Q: The target is a glutaredoxin family protein from Nitrospirota: MVLRRKRVVRVTFYLKEGCWICDATQEMINGLMVKYDLKVTKVHIDSSDELYEMYRFDIPVLEFRDGSTLHGHIRKKDLLKKFEENKE

The starting design is an 88-residue minibinder: SNAAVMARLMMMRKVMKKLLKMMEANPKFPQKLKDQARELIRMLRDALKKGSVSKRKRDDLEMNFKQLTVMIKDAKEKIEKEEAEEAQ

Modelled complex:
């Protein structure tokens, strides 16, 4: 068996239950795992009032290692660009 | 005020019913968007029947309405682009 090394991308994904566009974003991320080794940390904003107030109007929020973010209705084109900019 | 909140919910429901009717007329729209529109319309109806809504439930309804509207607009633009290319 030959192990293929994928380029690693670290992402923090802020979301909440019942967020339909968050679900769509998750589906898009899952489809890209064939090309990238994605290290996704999920932060459920319902877990605290502070997180809820901070992110409730912006979710889904994807935060990358370089500190940049994508939020809301995230397009595949923009996501791929961020992945390329943050691959290790 | 509660009256302003109920007026907003009524407006969101009216808009979403119009968008659902548009999507039902065109089979190129993803079924998932149609299903989500139906669910949001139902949730808005239930809140209106109760005559009140908690702050977090109101935020959820507003978030889902705004997110779904954006997703429908994006789908419509994609369909229109594909139809224009097919007409060539």
């Amino acid at each position: 068996m030959v192990l293929r090394r994928k380029r690693v991308v670290r992402v923090t994904f802020y979301l909440k239950e019942g967020c339909w566009i968050c679900d769509a974003t998750q589906e898009m991320i899952n489809g890209l795992m064939v090309k990238y080794d994605l290290k996704v940390t999920k932060v459920h904003i319902d877990s605290s009032d502070e997180l809820y107030e901070m992110y409730r109007f912006d979710i889904p929020v994807l935060e990358f290692r370089d500190g940049s973010t994508l939020h809301g209705h995230i397009r595949k084109k923009d996501l791929l660009k961020k992945f390329e900019e943050n691959k290790e | 005020s509660n009256a302003a909140v109920m007026a907003r919910l009524m407006m969101m429901r009216k808009v979403m019913k119009k968008l659902l009717k548009m999507m039902e007329a065109n089979p190129k729209f993803p079924q998932k968007l149609k299903d989500q529109a139906r669910e949001l319309i139902r949730m808005l109806r239930d809140a209106l029947k109760k005559g009140s809504v908690s702050k977090r439930k109101r935020d959820d309804l507003e978030m889902n309405f705004k997110q779904l509207t954006v997703m429908i607009k994006d789908a419509k633009e994609k369909i229109e682009k594909e139809e224009a290319e097919e007409a060539q």

Where do they meet?

A: Binder helices 2 and 3 gather around target W20. Helix 3 also runs across target C19, I21 and I59, reaching target D46, D49, Y52 and R56 at one end and target H73 and R75 at the other. All structures and binding effects here come from computation, not measurement.

Q: The first mutant combines R56Q, V70S and D74F. Binder R56 forms salt bridges with target D46 and D49 and rests on target Y52. Binder V70 and D74 touch target H73, and D74 also pairs with target R75. Do these edits weaken binding?

A: Yes, predicted binding is weaker, so the starting design remains the incumbent. No reliable pose emerges, perhaps because charge pairs disappear at both ends of helix 3.

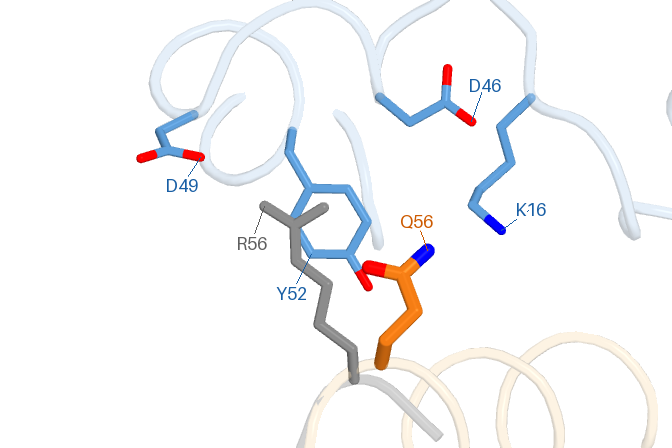
R56Q is shown with the old side chain gray, the new one orange, and target K16, D46, D49 and Y52 blue. Each close-up shows one of several predicted models, with close polar atoms joined by dashes; the discussion ignores those that don't recur across predictions.

Q: L9Y and K55R change binder residues with no steady target contact. Does the binder attach better?

A: Yes, it is predicted to attach better, and both edits enter the incumbent. Binder R55 forms a salt bridge with target E53, despite the like charge of target R56 nearby. Binder Y9, in helix 1, makes no lasting contact, so the bridge is the likelier cause, though neither edit is tested alone.

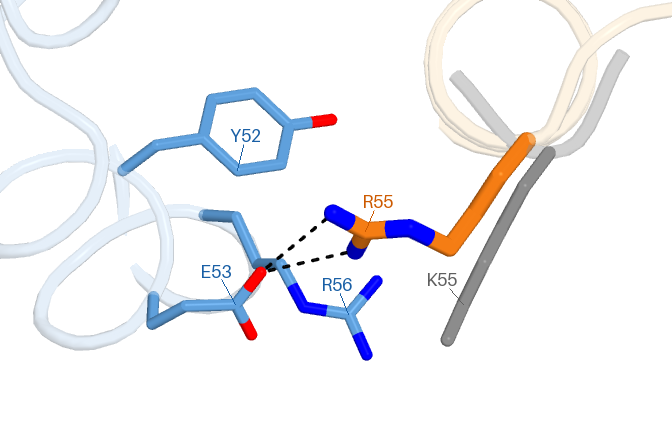
K55R is shown with target Y52, E53 and R56.

Q: Binder D59 hydrogen-bonds to target Y52 and pairs with target R56, binder Q67 bonds to the backbone of target I21, and binder D74 holds target H73 and R75. How do D59Y, Q67L and D74W affect the bound state?

A: The modelled bound state is greatly destabilised, with no dependable pose. Aromatic rings cannot replace acids in salt bridges, and leucine's side chain cannot hydrogen-bond, which may explain the loss.

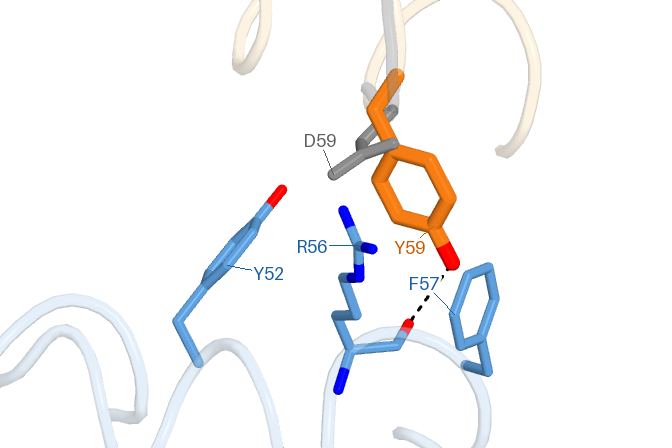
D59Y is shown with target Y52, R56 and F57.

Q: Binder K32 pairs with target E27, binder L40 lies against target W20, and binder R56 bridges target D46 and D49. Do K32M, L40K and R56H make a weaker binder?

A: Yes, far weaker in the prediction, and its placement is uncertain. Methionine and a mostly neutral histidine probably leave the target's acids unpartnered, while lysine puts charge where leucine offers nonpolar packing.

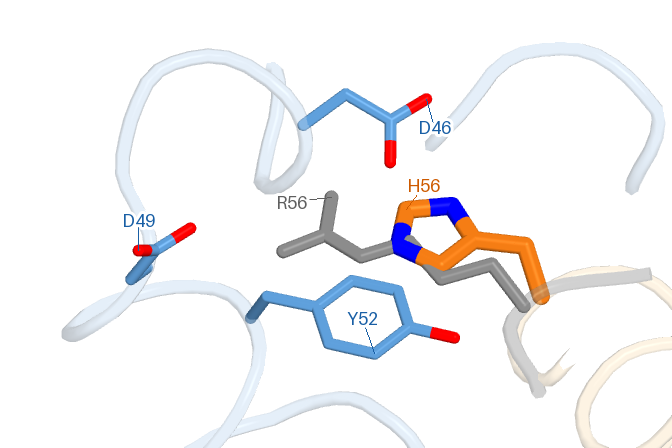
R56H is shown with target D46, D49 and Y52.

Q: Q36M and L40V change two binder residues lying on target W20, while R56I replaces the partner of target D46 and D49. Is attachment better?

A: No, predicted attachment is much poorer, without a trustworthy pose. Isoleucine cannot pair with acids, and the shorter valine may fall short of the tryptophan.

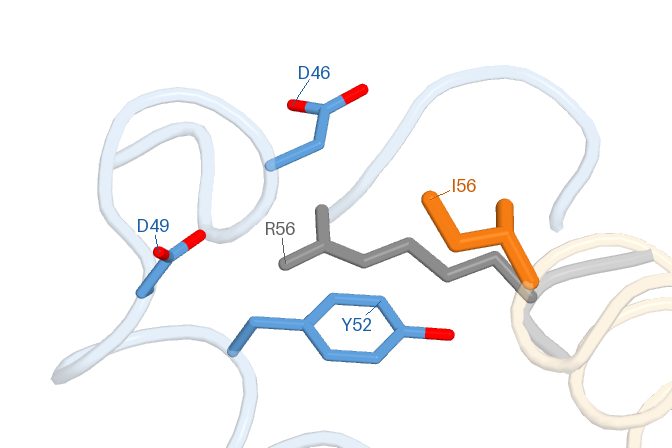
R56I is shown with target D46, D49 and Y52.

Q: Binder Q36 and E39 touch target W20, and binder R55 pairs with target E53. What do Q36E, E39K and R55N do to the bound state?

A: It is predicted to be strongly destabilised, and its geometry is unresolved. Losing the bridge to target E53 and rearranging the charges around target W20 could both contribute.

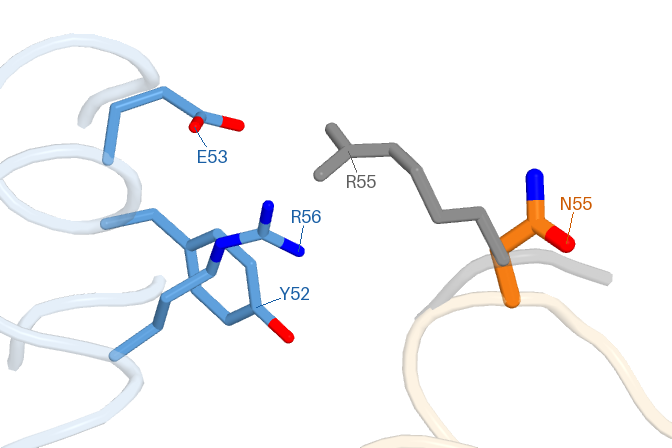
R55N is shown with target Y52, E53 and R56.

Q: Binder L40 touches target W20, while binder D59 and D74 pair with target R56 and R75 respectively. Do L40F, D59W and D74R weaken binding?

A: Yes, computed binding is far weaker, with no clear docking arrangement. Both target arginines lose their acidic partners, and the binder's new R74 would probably repel target R75.

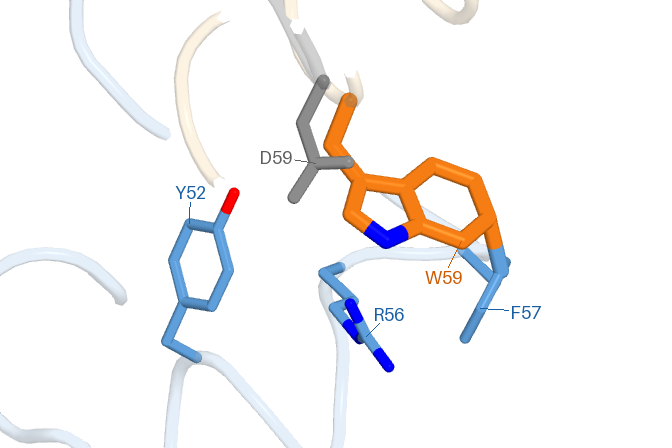
D59W is shown with target Y52, R56 and F57.

Q: Binder D59 holds target Y52 and R56, binder M63 sits on target C19 and I59, and binder N64 bonds to the backbone of target G18 and W20. Does the binder attach better after D59F, M63F and N64F?

A: No, it is expected to attach far less well, and it cannot be placed with confidence. The phenylalanines remove side-chain hydrogen bonding and may crowd this face of helix 3.

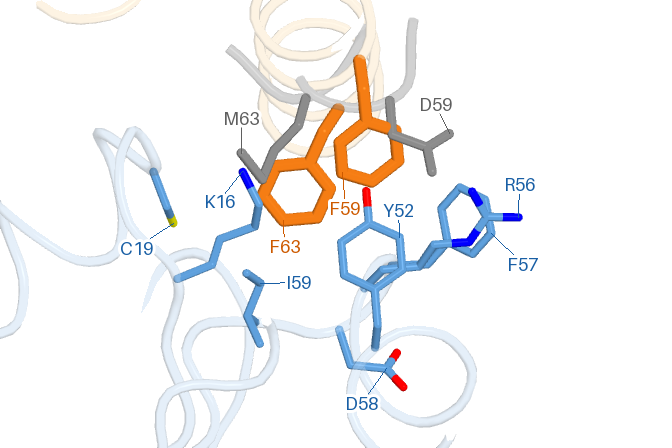
M63F and D59F are shown with target residues including C19, Y52, R56 and I59.

Q: Binder E39 leans on target W20, and binder D59 engages target Y52 and R56. How does the bound state respond to E39D and D59N?

A: It is destabilised in the model. The shorter binder D39 loses steady contact. Binder N59 hydrogen-bonds to target Y52 and R56 but makes no salt bridge, and binder Q67 loses its bond to the backbone of target I21. Charge at binder position 59 may therefore matter beyond hydrogen bonding, though the edits are not separated.

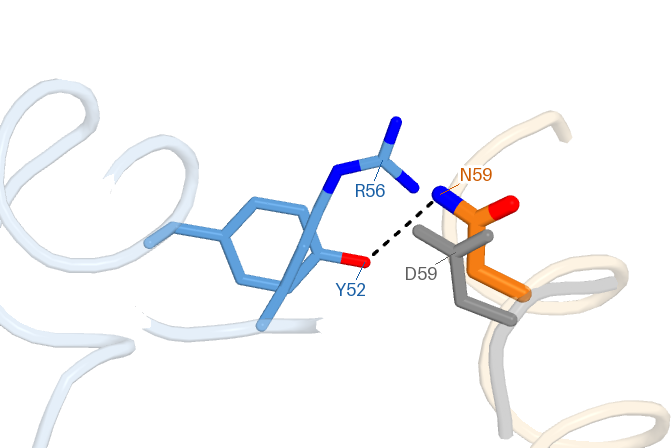
D59N is shown with target Y52 and R56.

Q: Binder D60 pairs with target K16, binder M63 covers target C19 and I59, and binder L68 touches target W20. Do D60N, M63Y and L68A give a weaker binder?

A: Yes, predicted binding is weaker. Binder N60 keeps a hydrogen bond to target K16. Binder Y63 trades target C19 for F57, while touching target I59 and bonding to its backbone. Binder A68 no longer reaches the target, and binder Q67 loses its backbone bond to target I21. Thinner packing around target C19 and W20 plausibly outweighs the new contacts.

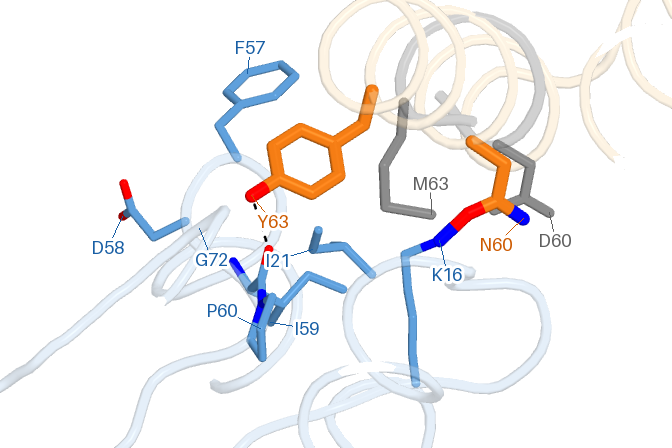
M63Y and D60N are shown with target residues including K16, I21, F57 and I59.

Q: Binder R55 pairs with target E53, binder R56 with target D46 and D49, and binder L68 meets target W20. Do R55K, R56E and L68Y improve attachment?

A: No, modelled attachment is much worse, and no pose is convincing. The likeliest problem is glutamate facing two target aspartates, turning attraction into repulsion, although the other edits may add to it.

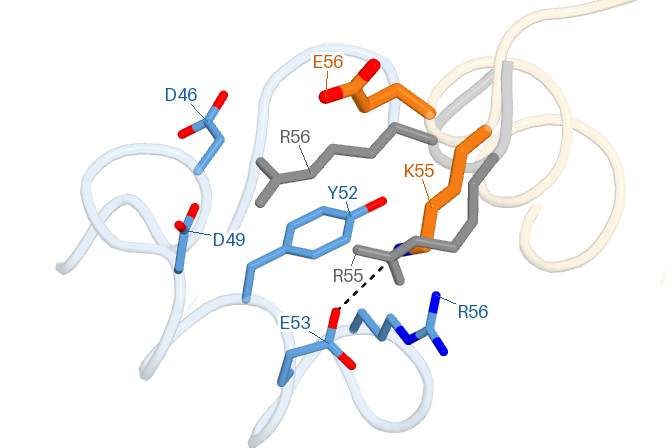
R55K and R56E are shown with target D46, D49, Y52, E53 and R56.

Q: Binder Q36 and L40 both touch target W20, and binder R56 contacts target D46, D49 and Y52. What is the impact of Q36L, L40F and R56Y on the bound state?

A: The computed bound state is destabilised. Binder L36 and F40 still meet target W20, and binder Y56 still rests on target Y52. However, the bridges to target D46 and D49 vanish, as does the bond from binder N64 to the backbone of target W20. Packing alone seems unable to replace them.

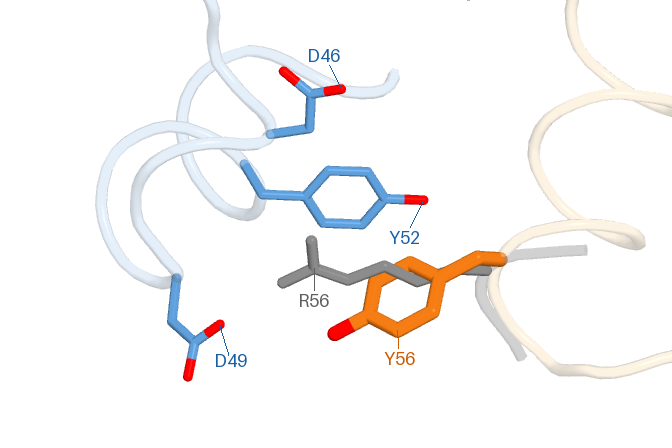
R56Y is shown with target D46, D49 and Y52.

Q: Binder E39 touches target W20, binder R56 bridges target D46 and D49, and binder N64 bonds to the target backbone at G18 and W20. Is binding weaker with E39M, R56W and N64D?

A: Yes, it is predicted to be far weaker, with no settled pose. Tryptophan lacks arginine's charge, and aspartate cannot donate hydrogen bonds as asparagine does, so two polar anchors may fail together.

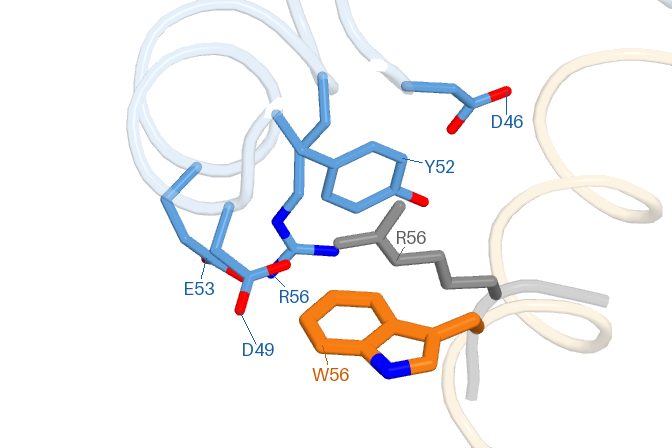
R56W, laid onto the incumbent's pose, is shown with target D46, D49, Y52, E53 and R56.

Q: Binder R56 and D59 form salt bridges around target Y52, and binder L68 lies on target W20. Does the binder attach better with R56W, D59N and L68W?

A: No, far less well according to the prediction, which leaves the pose in doubt. Neutralising both binder residues presumably undoes those bridges, and the bulky binder W68 may crowd target W20.

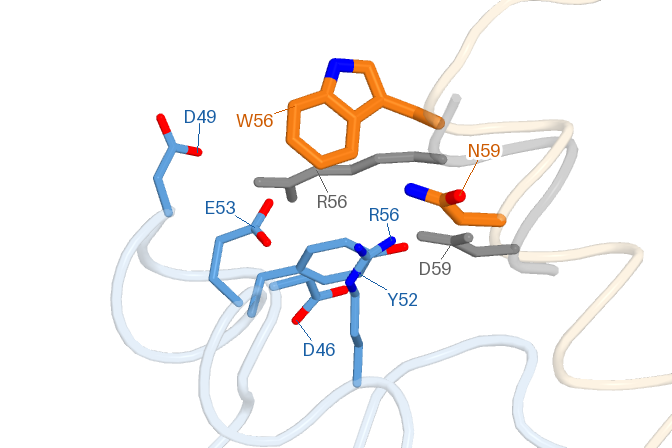
R56W and D59N are shown with target D46, D49, Y52, E53 and R56.

Q: Binder Q36 and N64 touch target W20, with N64 also bonding to the backbone of target G18 and W20. Binder V70 touches target H73. How do Q36N, N64Q and V70I affect the bound state?

A: It is predicted to be stabilised, and these edits join L9Y and K55R in the incumbent. Binder N36 and Q64 rest on target W20, Q64 keeps only the backbone bond to target G18, and binder I70 stays on target H73. These residues gain no new partner, so the contacts leave the improvement unexplained; similar chemistry at different lengths may simply fit better.

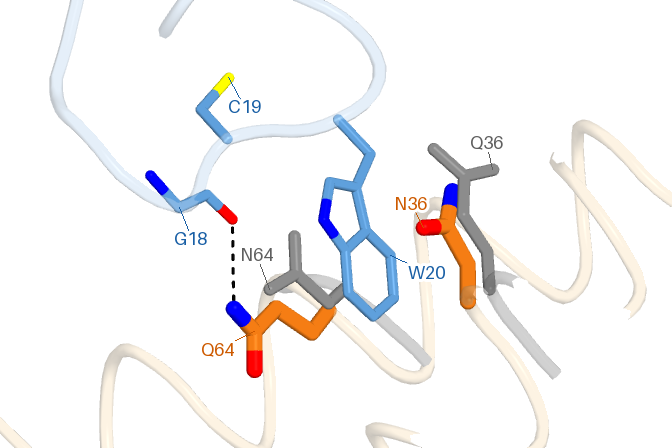
N64Q and Q36N are shown with target G18, C19 and W20.

Q: V15I, K66R and K78E alter binder residues without lasting target contacts. Do they weaken binding?

A: No, predicted binding is about the same, and the incumbent stays. The new side chains also make no steady contact, which probably explains the lack of effect.

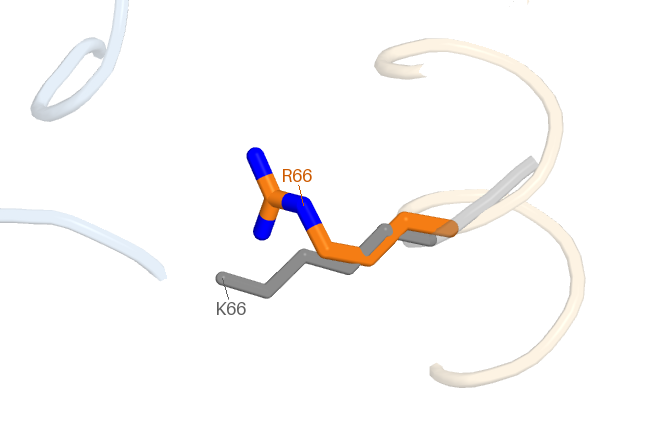
K66R is shown with no target residue close enough to draw.

Q: Binder N36 touches target W20, binder D60 pairs with target K16, and binder K66 has no regular partner. Is attachment better after N36H, D60M and K66R?

A: Yes, modelled attachment improves, and this mutant becomes the incumbent. Binder H36 lies against target W20, while binder M60 and R66 only graze target K16 and F57 respectively. Histidine's ring may suit the tryptophan, though no edit is isolated. The salt bridge to target K16 appears dispensable here.

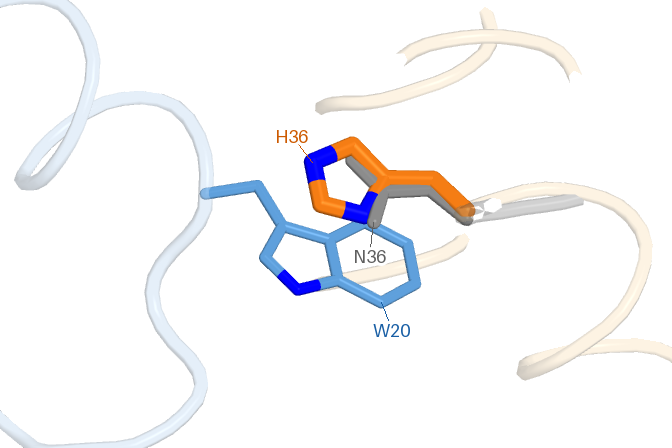
N36H is shown with target W20.

Q: Binder H36 rests on target W20, while binder N2 and E85 make no steady contact. What happens to the bound state with N2L, H36N and E85A?

A: It is greatly destabilised in the prediction. Binder N36 still touches target W20, and binder L2 and A85 remain unengaged, so the contacts do not explain the drop. A preference for histidine is plausible, but an earlier incumbent carries asparagine here, and the other edits could affect the binder's own helices.

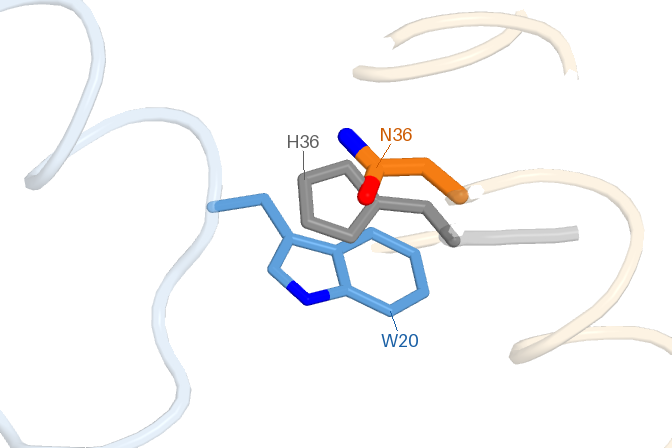
H36N is shown with target W20.

Q: Which design is best overall?

A: The incumbent carrying L9Y, Q36H, K55R, D60M, N64Q, K66R and V70I relative to the start. It is predicted to bind far better than the starting design, with a confidently modelled interface: SNAAVMARYMMMRKVMKKLLKMMEANPKFPQKLKDHARELIRMLRDALKKGSVSRRKRDMLEMQFRQLTIMIKDAKEKIEKEEAEEAQ

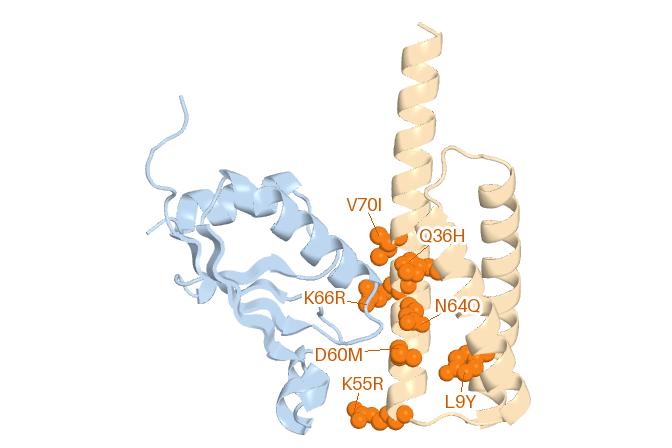
The final complex is shown with the target pale blue, the binder pale orange, and side chains that differ from the start as orange spheres.

Q: What does this target want from a binder?

A: The predictions favor complementary charges around a closely packed centre. Binder R56 faces target D46 and D49, binder D59 holds target Y52 and R56, and binder D74 holds target H73 and R75. Every mutant replacing one of these fares worse, though always alongside other edits. Binder R55 and K32 add positive partners for target E53 and E27.

At the centre, they favor binder H36 and nonpolar L40, L68 and M71 around target W20, with flexible binder M63 on target C19 and I59. The amides of binder Q64 and Q67 bond to the target backbone at G18, W20 and I21, and binder I70 rests on target H73.

The predictions argue against neutralising or reversing the main charge pairs, swapping polar anchors for large aromatic rings, or shortening the leucines beside target W20.